Shaping a nanobody against a Pam3 gp18 domain protein

The target is a cyanophage baseplate Pam3 plug gp18 domain-containing protein from Negativicutes, possibly just one domain of it.

Target sequence: MLSIVPLSGVPNHTFTTTIYVDETNIKLTLTTTYNEIAGYWVLDIGDSEGTLLVTCIPLIPGYNILEQYAYLEIGAAYIVPKQKVQEVWPDYDTLTSNWYLIWGNTAGDDVS

Starting nanobody: EVQLVESGGGLVQAGGSLRLSCVASGITLEGSLLAWYRQPPGNERDWVATIYGSQGVSADSVKGRFTVSRDNAKNTLYLQMNSLEPEDTATYYCWDDQSFIWGQGTLVTVSS

Co-folded model of the target and the binder:
């Protein structure tokens, strides 16, 4: 099941969310940070207790940002524009106004 | 060259149904996250629905009425629109995450 994960446009913001992945609810702790040197937002993912699982995932469109982390079995996630955008990826002030974070099953359930 | 071509738009009465198609060439849609957007006359292009594998999610304004699907063998994305309302009048565009390109659009007009 795909769902939209609400994001905050505030750097260094940590929140919990529950995603429905492979018929299971998974509670995660998410932190969004803006990397001013690289010029994009990054995501840290922790378990329900806040223990870090993955850090510094770039919030960039065009790929499954969790592709390298399939072993965690926490699904697949994508950055998708809310409308036609002028930027190529979420900027400091456009993360929540212009982009969705969409989360679904790890492999997708029908790709053939 | 990568192209997305939408079709299936037209004039339909309120309460009616339409199925839109988006055929890709130059790229294989299998494994991609795909979406539909719409641009009402005089307004911005807004997100309608996203599909990954066979998983879909839709905007609240069309939830329960529109269904996104795909046929990987035909390299085609579909939007089934039911219970159409005049507010659904727009040019509909398909979008592919992998290439980050847009189609040219197909016009849907819903008359009261």
């Amino acid at each position: 099941m795909l769902s939209i994960v609400p994001l905050s446009g505030v750097p260094n913001h940590t929140f919990t969310t529950t995603i429905y992945v492979d018929e299971t609810n998974i509670k995660l702790t998410l932190t969004t940070t803006y990397n001013e040197i690289a010029g994009y937002w990054v995501l840290d993912i922790g378990d329900s207790e806040g223990t870090l699982l993955v850090t510094c995932i770039p919030l960039i469109p065009g790929y499954n940002i969790l592709e390298q982390y399939a072993y965690l079995e926490i699904g697949a996630a994508y950055i998708v524009p809310k409308q036609k955008v002028q930027e190529v990826w979420p900027d400091y002030d456009t993360l929540t106004s212009n982009w969705y974070l969409i989360w679904g099953n790890t492999a997708g359930d029908d790709v053939s | 060259e990568v192209q997305l071509v939408e079709s299936g738009g037209g004039l339909v009465q309120a309460g009616g149904s339409l199925r839109l198609s988006c055929v890709a060439s130059g790229i294989t849609l299998e494994g991609s996250l795909l979406a539909w957007y719409r641009q009402p006359p005089g307004n911005e292009r807004d997100w309608v629905a996203t599909i990954y594998g066979s998983q879909g999610v839709s905007a609240d304004s069309v939830k329960g009425r529109f269904t996104v699907s795909r046929d990987n063998a035909k390299n085609t994305l579909y939007l089934q629109m039911n219970s159409l309302e005049p507010e659904d009048t727009a040019t509909y565009y398909c979008w592919d995450d992998q290439s980050f390109i847009w189609g040219q659009g197909t016009l849907v007009t819903v008359s009261s």

The site combines strand residues, including the target's Tyr78, Val80, Pro81 and Ile102, with its N-terminus and nearby loops. Numbering runs sequentially along each chain, without an antibody scheme.

None of these binders has been made or assayed; all structures and binding effects are computed. Each step makes swaps in the binder and compares the result with the parent sequence, the best design so far.

1. Tyr52, in CDR2, lies against target Leu2, Ala76, Tyr78, Ala107 and Gly108; Phe100, in CDR3, meets target Pro61, Pro81 and Trp99. Does Tyr52Asn + Phe100Leu strengthen the binder's hold? Prediction: no, binding stays roughly where it was, and the parent stands. Asn52 keeps only Leu2 and Tyr78, and Leu100 only Pro61. The contacts do not explain why losing both rings costs so little.

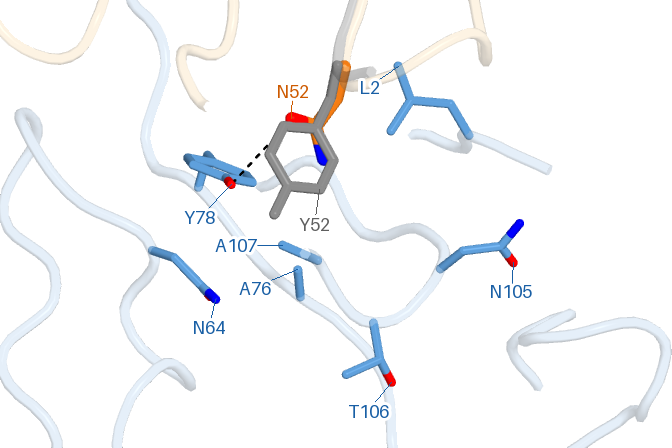
Tyr52Asn near target Leu2, Ala76 and Tyr78, with the old side chain gray, the new one orange and target residues blue. The close-ups each come from a single predicted structure, whose polar contacts are dashed; the description keeps to bonds found in a majority of the models.

2. Gly56, in CDR2, grazes target Leu2. Asp97, in CDR3, hydrogen-bonds to the backbone of target Gly62 and Tyr63 and rests on Tyr78. True or false: Gly56Thr + Asp97Ser would cost some binding. Prediction: false; it gains binding, and both swaps carry forward. Thr56 still grazes Leu2, while Ser97 loses the hydrogen bonds. Removing a partly buried charge may help, but neither swap is tested alone.

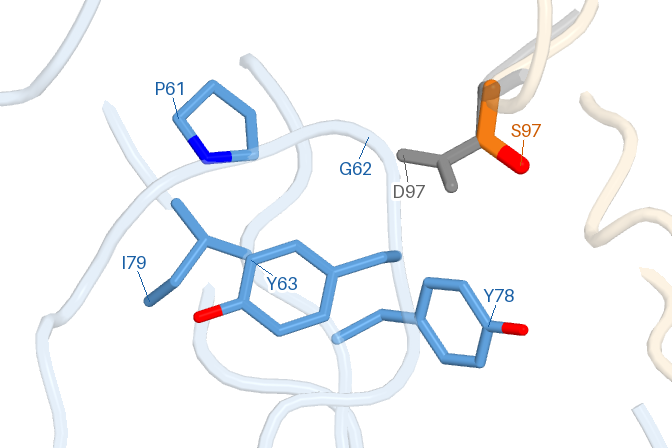
Asp97Ser near target Gly62, Tyr63 and Tyr78.

3. In CDR1, Glu30 has no lasting contact and Gly31 brushes target Tyr78. Should I expect Glu30Ile + Gly31Asn to leave binding intact, or change it? Prediction: leave it intact; the parent stays. Ile30 finds no partner and Asn31 only skims target Tyr78 and Ala107, suggesting both sit at the rim.

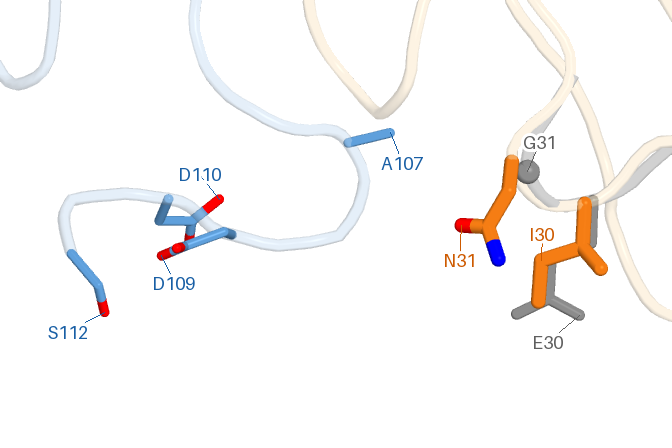
Glu30Ile + Gly31Asn near target Ala107, Asp109 and Asp110.

4. Tyr52 now covers target Leu2, Ala76, Tyr78, Thr106 and Ala107, while nearby Ser54 has no steady partner. What's the verdict on Tyr52Phe + Ser54Gly? Prediction: unfavorable, with weaker binding. Phe52 loses Thr106 and Ala107, and Gly54 gains nothing. The missing hydroxyl may matter beside this loop, or glycine may loosen CDR2.

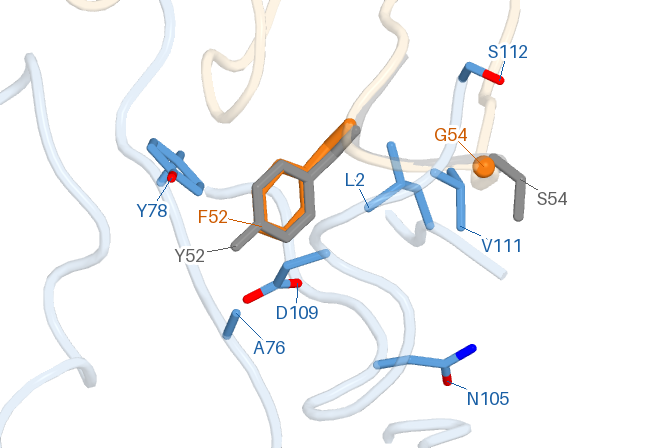
Tyr52Phe + Ser54Gly near target Leu2, Ala76 and Tyr78.

5. In CDR2, Gly53 brushes target Ala107, and Val57 sits on target Leu2, Ile4 and Ile102. Determine whether binding rises after Gly53Leu + Val57Leu. Prediction: no, it stays flat, and the parent remains. Leu53 reaches target Thr106 and Ala107 as Tyr52 loses Ala107, and Leu57 trades Ile102 for Ser3. Gains and losses may cancel.

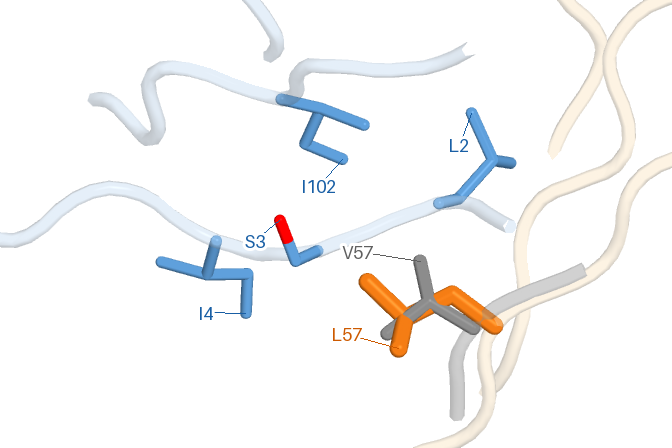
Val57Leu near target Leu2, Ser3, Ile4 and Ile102.

6. Gly53 lightly touches target Ala107, as Ser97 does target Gly62 and Tyr78. Does Gly53His + Ser97Tyr strengthen the hold? Prediction: no, binding gets much weaker. The complex cannot be placed reliably, so crowding by the two rings is only a guess.

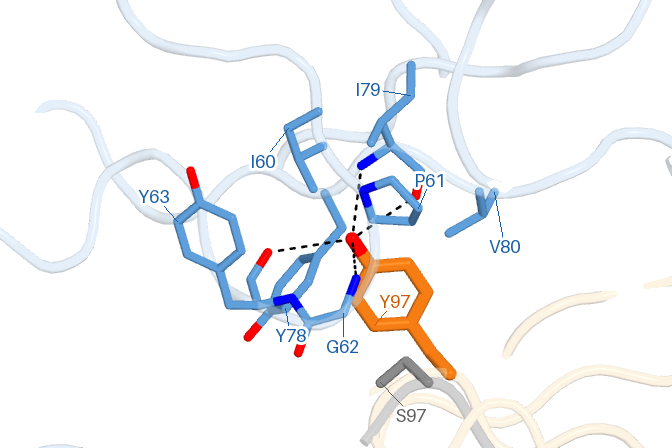
Ser97Tyr near target Gly62, Tyr63 and Tyr78.

7. Glu30 has no steady partner, and Thr50, in CDR2, rests on target Ile102. True or false: Glu30Phe + Thr50Val would cost some binding. Prediction: true, binding declines. Phe30 reaches target Val111, but Val50 leaves Ile102 and only grazes Leu2. Since valine is about threonine's size, the lost hydroxyl may matter.

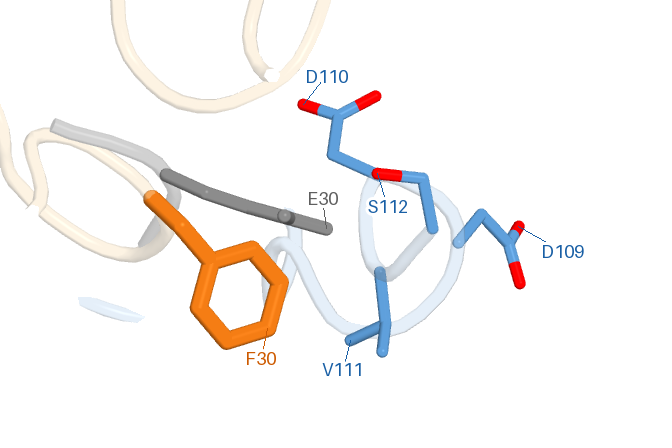
Glu30Phe near target Asp109, Asp110 and Val111.

8. Leu33, in CDR1, lies on target Tyr78 and Val80; Gly53 skims target Ala107. Should I expect Leu33Ile + Gly53Thr to leave binding intact, or change it? Prediction: change it, much for the worse. Ile33 keeps both partners and Thr53 grazes target Gly108. Tyr52 loses Ala76, though it and Thr56 gain hydrogen bonds. The contacts hardly explain the drop; branching near the backbone may strain either position.

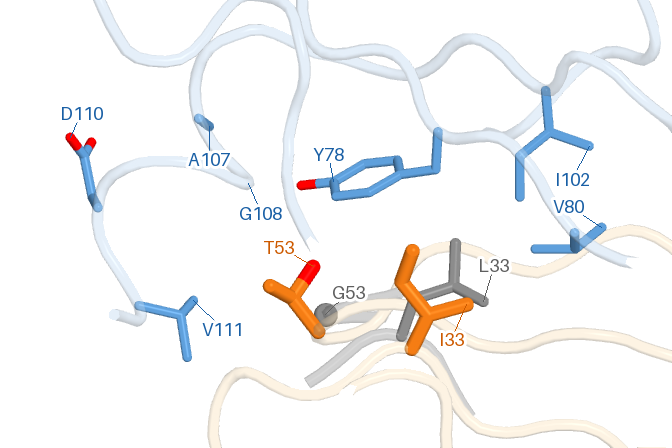
Leu33Ile + Gly53Thr near target Tyr78, Val80 and Gly108.

9. Gly31 brushes target Tyr78, and Tyr52 spans the patch from target Leu2 to Ala107. What's the verdict on Gly31Tyr + Tyr52Lys? Prediction: unfavorable; binding weakens. Tyr31 finds no lasting partner and Lys52 keeps only Tyr78. A flexible, charged chain probably covers this largely nonpolar patch poorly.

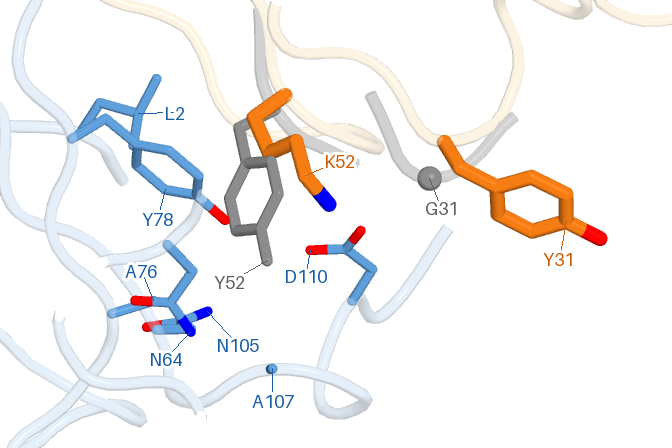
Gly31Tyr + Tyr52Lys near target Leu2, Ala76 and Tyr78.

10. Glu30 has no regular contact, and Gly31 just reaches target Tyr78. Determine whether binding rises after Glu30Arg + Gly31Ala. Prediction: no, it stays level, and the parent is kept. Arg30 grazes target Val111 and Ala31 grazes Tyr78, probably too lightly to matter.

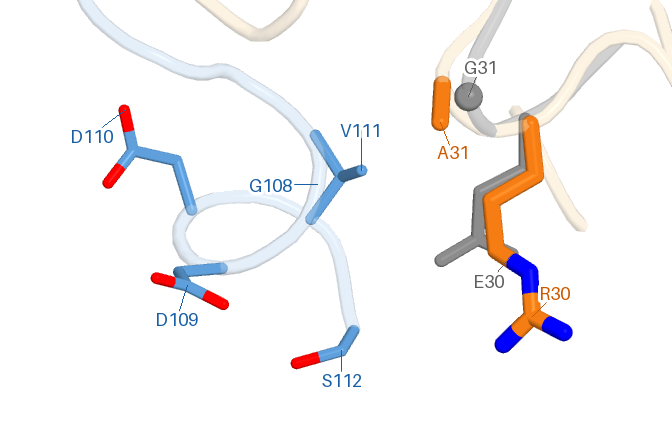
Glu30Arg + Gly31Ala near target Asp109, Asp110 and Val111.

11. Thr50 meets target Ile102, and Phe100 lies against target Pro61, Pro81 and Trp99. Does Thr50His + Phe100Ile strengthen the hold? Prediction: no, binding gets far weaker. Ile100 keeps only Pro61. His50 adds target Val80 while Leu33 loses it, and framework Trp47 loses its backbone hydrogen bond to target Lys82. Leu100 shed the same contacts harmlessly in step 1, so crowding by histidine is the likelier cause.

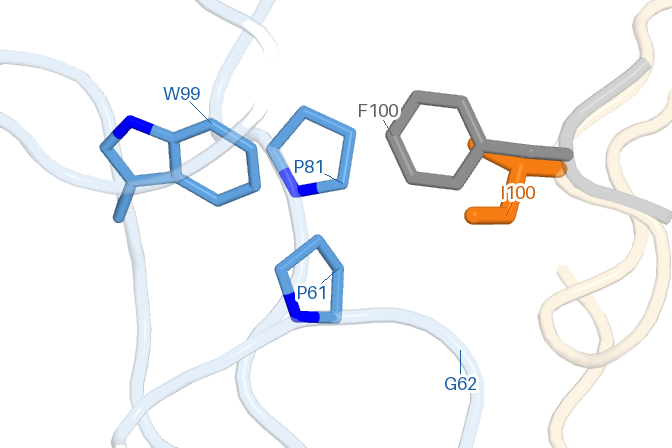
Phe100Ile near target Pro61, Pro81 and Trp99.

12. Tyr52 covers the patch around target Ala76 and Tyr78; Val57 touches target Leu2, Ile4 and Ile102. True or false: Tyr52Arg + Val57Gln would cost some binding. Prediction: false; binding is retained, though the parent stays. Arg52 keeps Leu2 and Tyr78 and hydrogen-bonds to Tyr78 and the target's Asn105 backbone. Gln57 and Thr56 bond to the Leu2 backbone. These polar links may offset the lost packing.

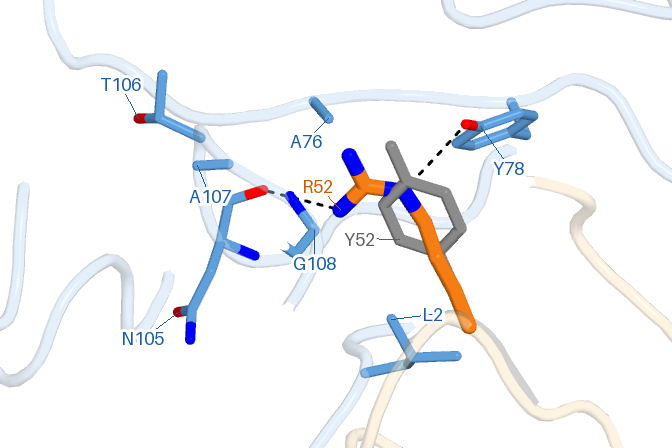
Tyr52Arg near target Leu2, Tyr78 and Asn105.

13. Val57 rests on target Leu2, Ile4 and Ile102, and Ser97 skims target Gly62 and Tyr78. Should I expect Val57Ile + Ser97Thr to leave binding intact, or change it? Prediction: leave it intact, with the parent unchanged. Ile57 exchanges Ile102 for Ser3, while Thr97 leans on Tyr78 and hydrogen-bonds to the Gly62 backbone. Both positions seem to have room for one more carbon.

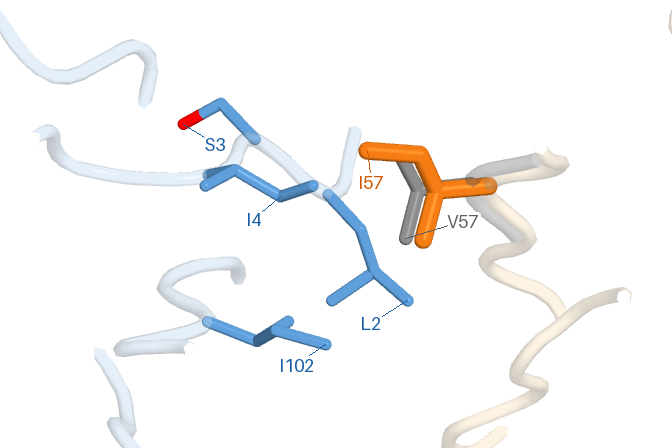
Val57Ile near target Leu2, Ser3, Ile4 and Ile102.

14. Gly31 grazes target Tyr78, which Tyr52 covers along with Leu2, Ala76, Thr106 and Ala107. What's the verdict on Gly31Ala + Tyr52Lys? Prediction: unfavorable, as binding drops. Ala31 brushes target Asp110 and Val111. Lys52 forms a salt bridge with Asp110 but keeps only Tyr78 of the old patch. With Ala31 tolerated in step 10, lysine is the likelier cause.

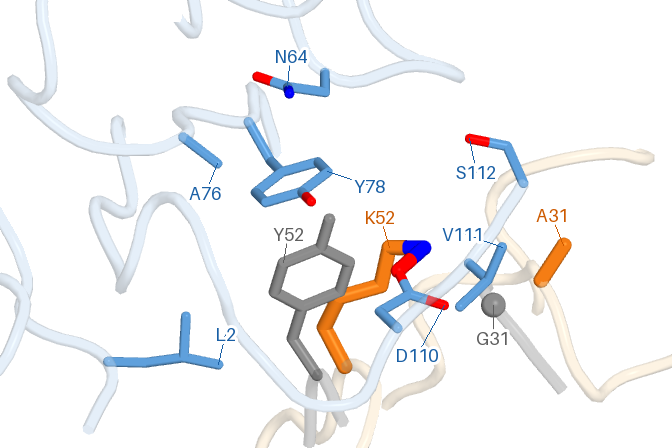
Gly31Ala + Tyr52Lys near target Tyr78, Asp110 and Val111.

15. Glu30 lacks a steady partner, and Val57 meets target Leu2, Ile4 and Ile102. Determine whether binding rises after Glu30Arg + Val57Leu. Prediction: yes, it rises, and both swaps join the parent sequence. Arg30 grazes target Asp109, and Leu57 lies along Leu2, Ser3 and Ile4. A positive charge may suit the acidic tail, and leucine the nonpolar N-terminus. Each appeared earlier in a neutral pair, so neither earns sole credit.

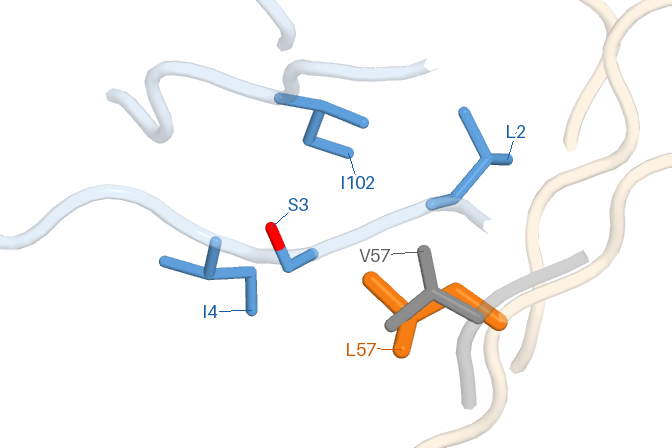
Val57Leu near target Leu2, Ser3, Ile4 and Ile102.

16. Arg30 brushes target Asp109, and Thr50 sits on target Ile102. Does Arg30Leu + Thr50Asn strengthen the hold? Prediction: no, binding weakens sharply. Leu30 meets target Asp110 with no charge to complement it. Asn50 only skims Leu2, Val80 and Ile102, and Tyr52 loses Thr106 and Ala107. An amide may fit poorly among these nonpolar residues.

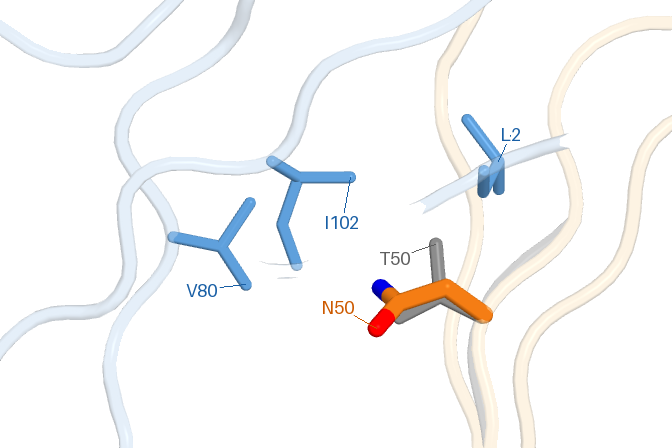
Thr50Asn near target Leu2, Val80 and Ile102.

17. Tyr52 covers its usual patch, and Ser97 now rests on target Tyr78. True or false: Tyr52Asn + Ser97Tyr would cost some binding. Prediction: true, a great deal is lost. Asn52 keeps only Tyr78. Tyr97 makes broad contact, hydrogen-bonding to the backbone of target Gly62, Tyr63 and Ile79, yet Thr50 loses Ile102 and Phe100 loses Pro81. Read with steps 1 and 6, this suggests that the bulky Tyr97 shifts the binder out of place.

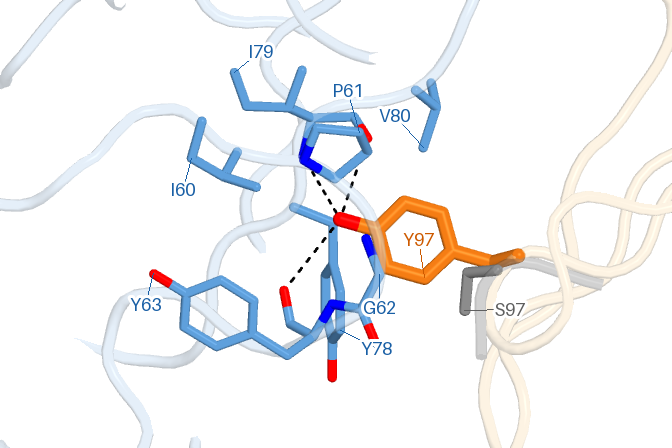
Ser97Tyr near target Gly62, Tyr63, Tyr78 and Ile79.

18. Leu33 touches target Tyr78 and Val80, and Tyr52 shares Tyr78 within its wider patch. Should I expect Leu33Ile + Tyr52Phe to leave binding intact, or change it? Prediction: change it, greatly for the worse. Ile33 keeps its partners, but Phe52 meets only target Tyr78 and Gly108, and Ser97 leaves Tyr78. Both swaps appeared in earlier losses, so each may disturb the fit around that ring.

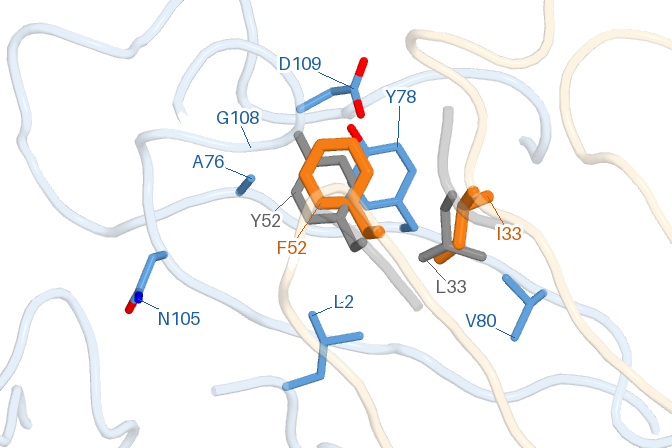
Leu33Ile + Tyr52Phe near target Tyr78, Val80 and Gly108.

19. Arg30 skims target Asp109, and Leu33 lies on target Tyr78 and Val80. What's the verdict on Arg30His + Leu33Met? Prediction: unfavorable, with weaker binding. His30 hydrogen-bonds to the target's Asp110 backbone, while Met33 trades Val80 for Ile102. Losing either leucine's fit or arginine's charge could be responsible.

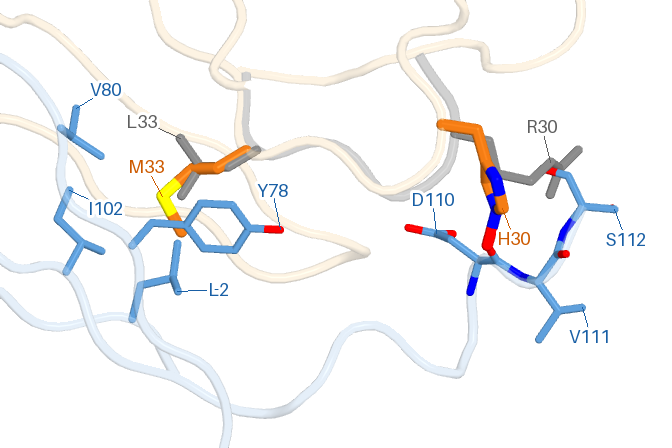
Arg30His + Leu33Met near target Tyr78, Val80, Ile102 and Asp110.

The best design comes from step 15 and carries Glu30Arg + Gly56Thr + Val57Leu + Asp97Ser. It is predicted to bind far better than the start, with a confidently modelled interface.

Final sequence: EVQLVESGGGLVQAGGSLRLSCVASGITLRGSLLAWYRQPPGNERDWVATIYGSQTLSADSVKGRFTVSRDNAKNTLYLQMNSLEPEDTATYYCWDSQSFIWGQGTLVTVSS

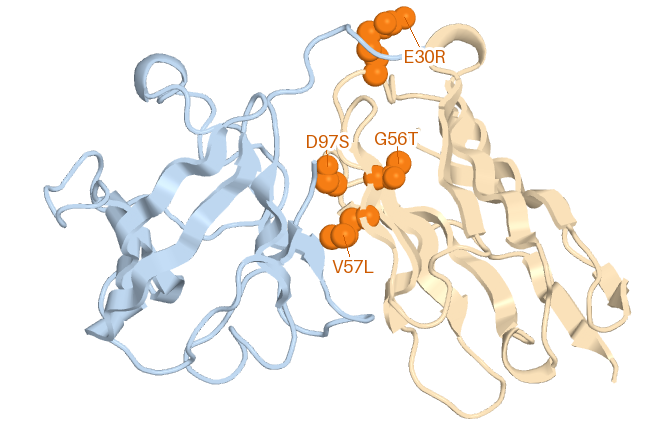
The whole final complex, with the target pale blue, the binder pale orange and side chains that differ from the start as orange spheres.

The predictions favor keeping the binder's Leu33 on target Tyr78 and Val80, Thr50 on target Ile102, and Tyr52 across the patch around target Ala76. They also favor leucine at 57 along the target's N-terminus, a small uncharged residue at 97, and Thr56 and Arg30, though all of this rests on paired swaps.

The binder's Tyr37, Trp47, Trp95 and Phe100 supply aromatic packing around target Pro81 and its surroundings, and Gln55 hydrogen-bonds to the backbone of target Met1 and Asn105. Of these, only Phe100 is ever varied.

The predictions argue against tyrosine at 97, isoleucine or methionine at 33, and valine, histidine or asparagine at 50. At 52, lysine and phenylalanine fare poorly, while arginine and asparagine at best break even. Extra contacts alone are no guide: the favored designs preserve the central fit.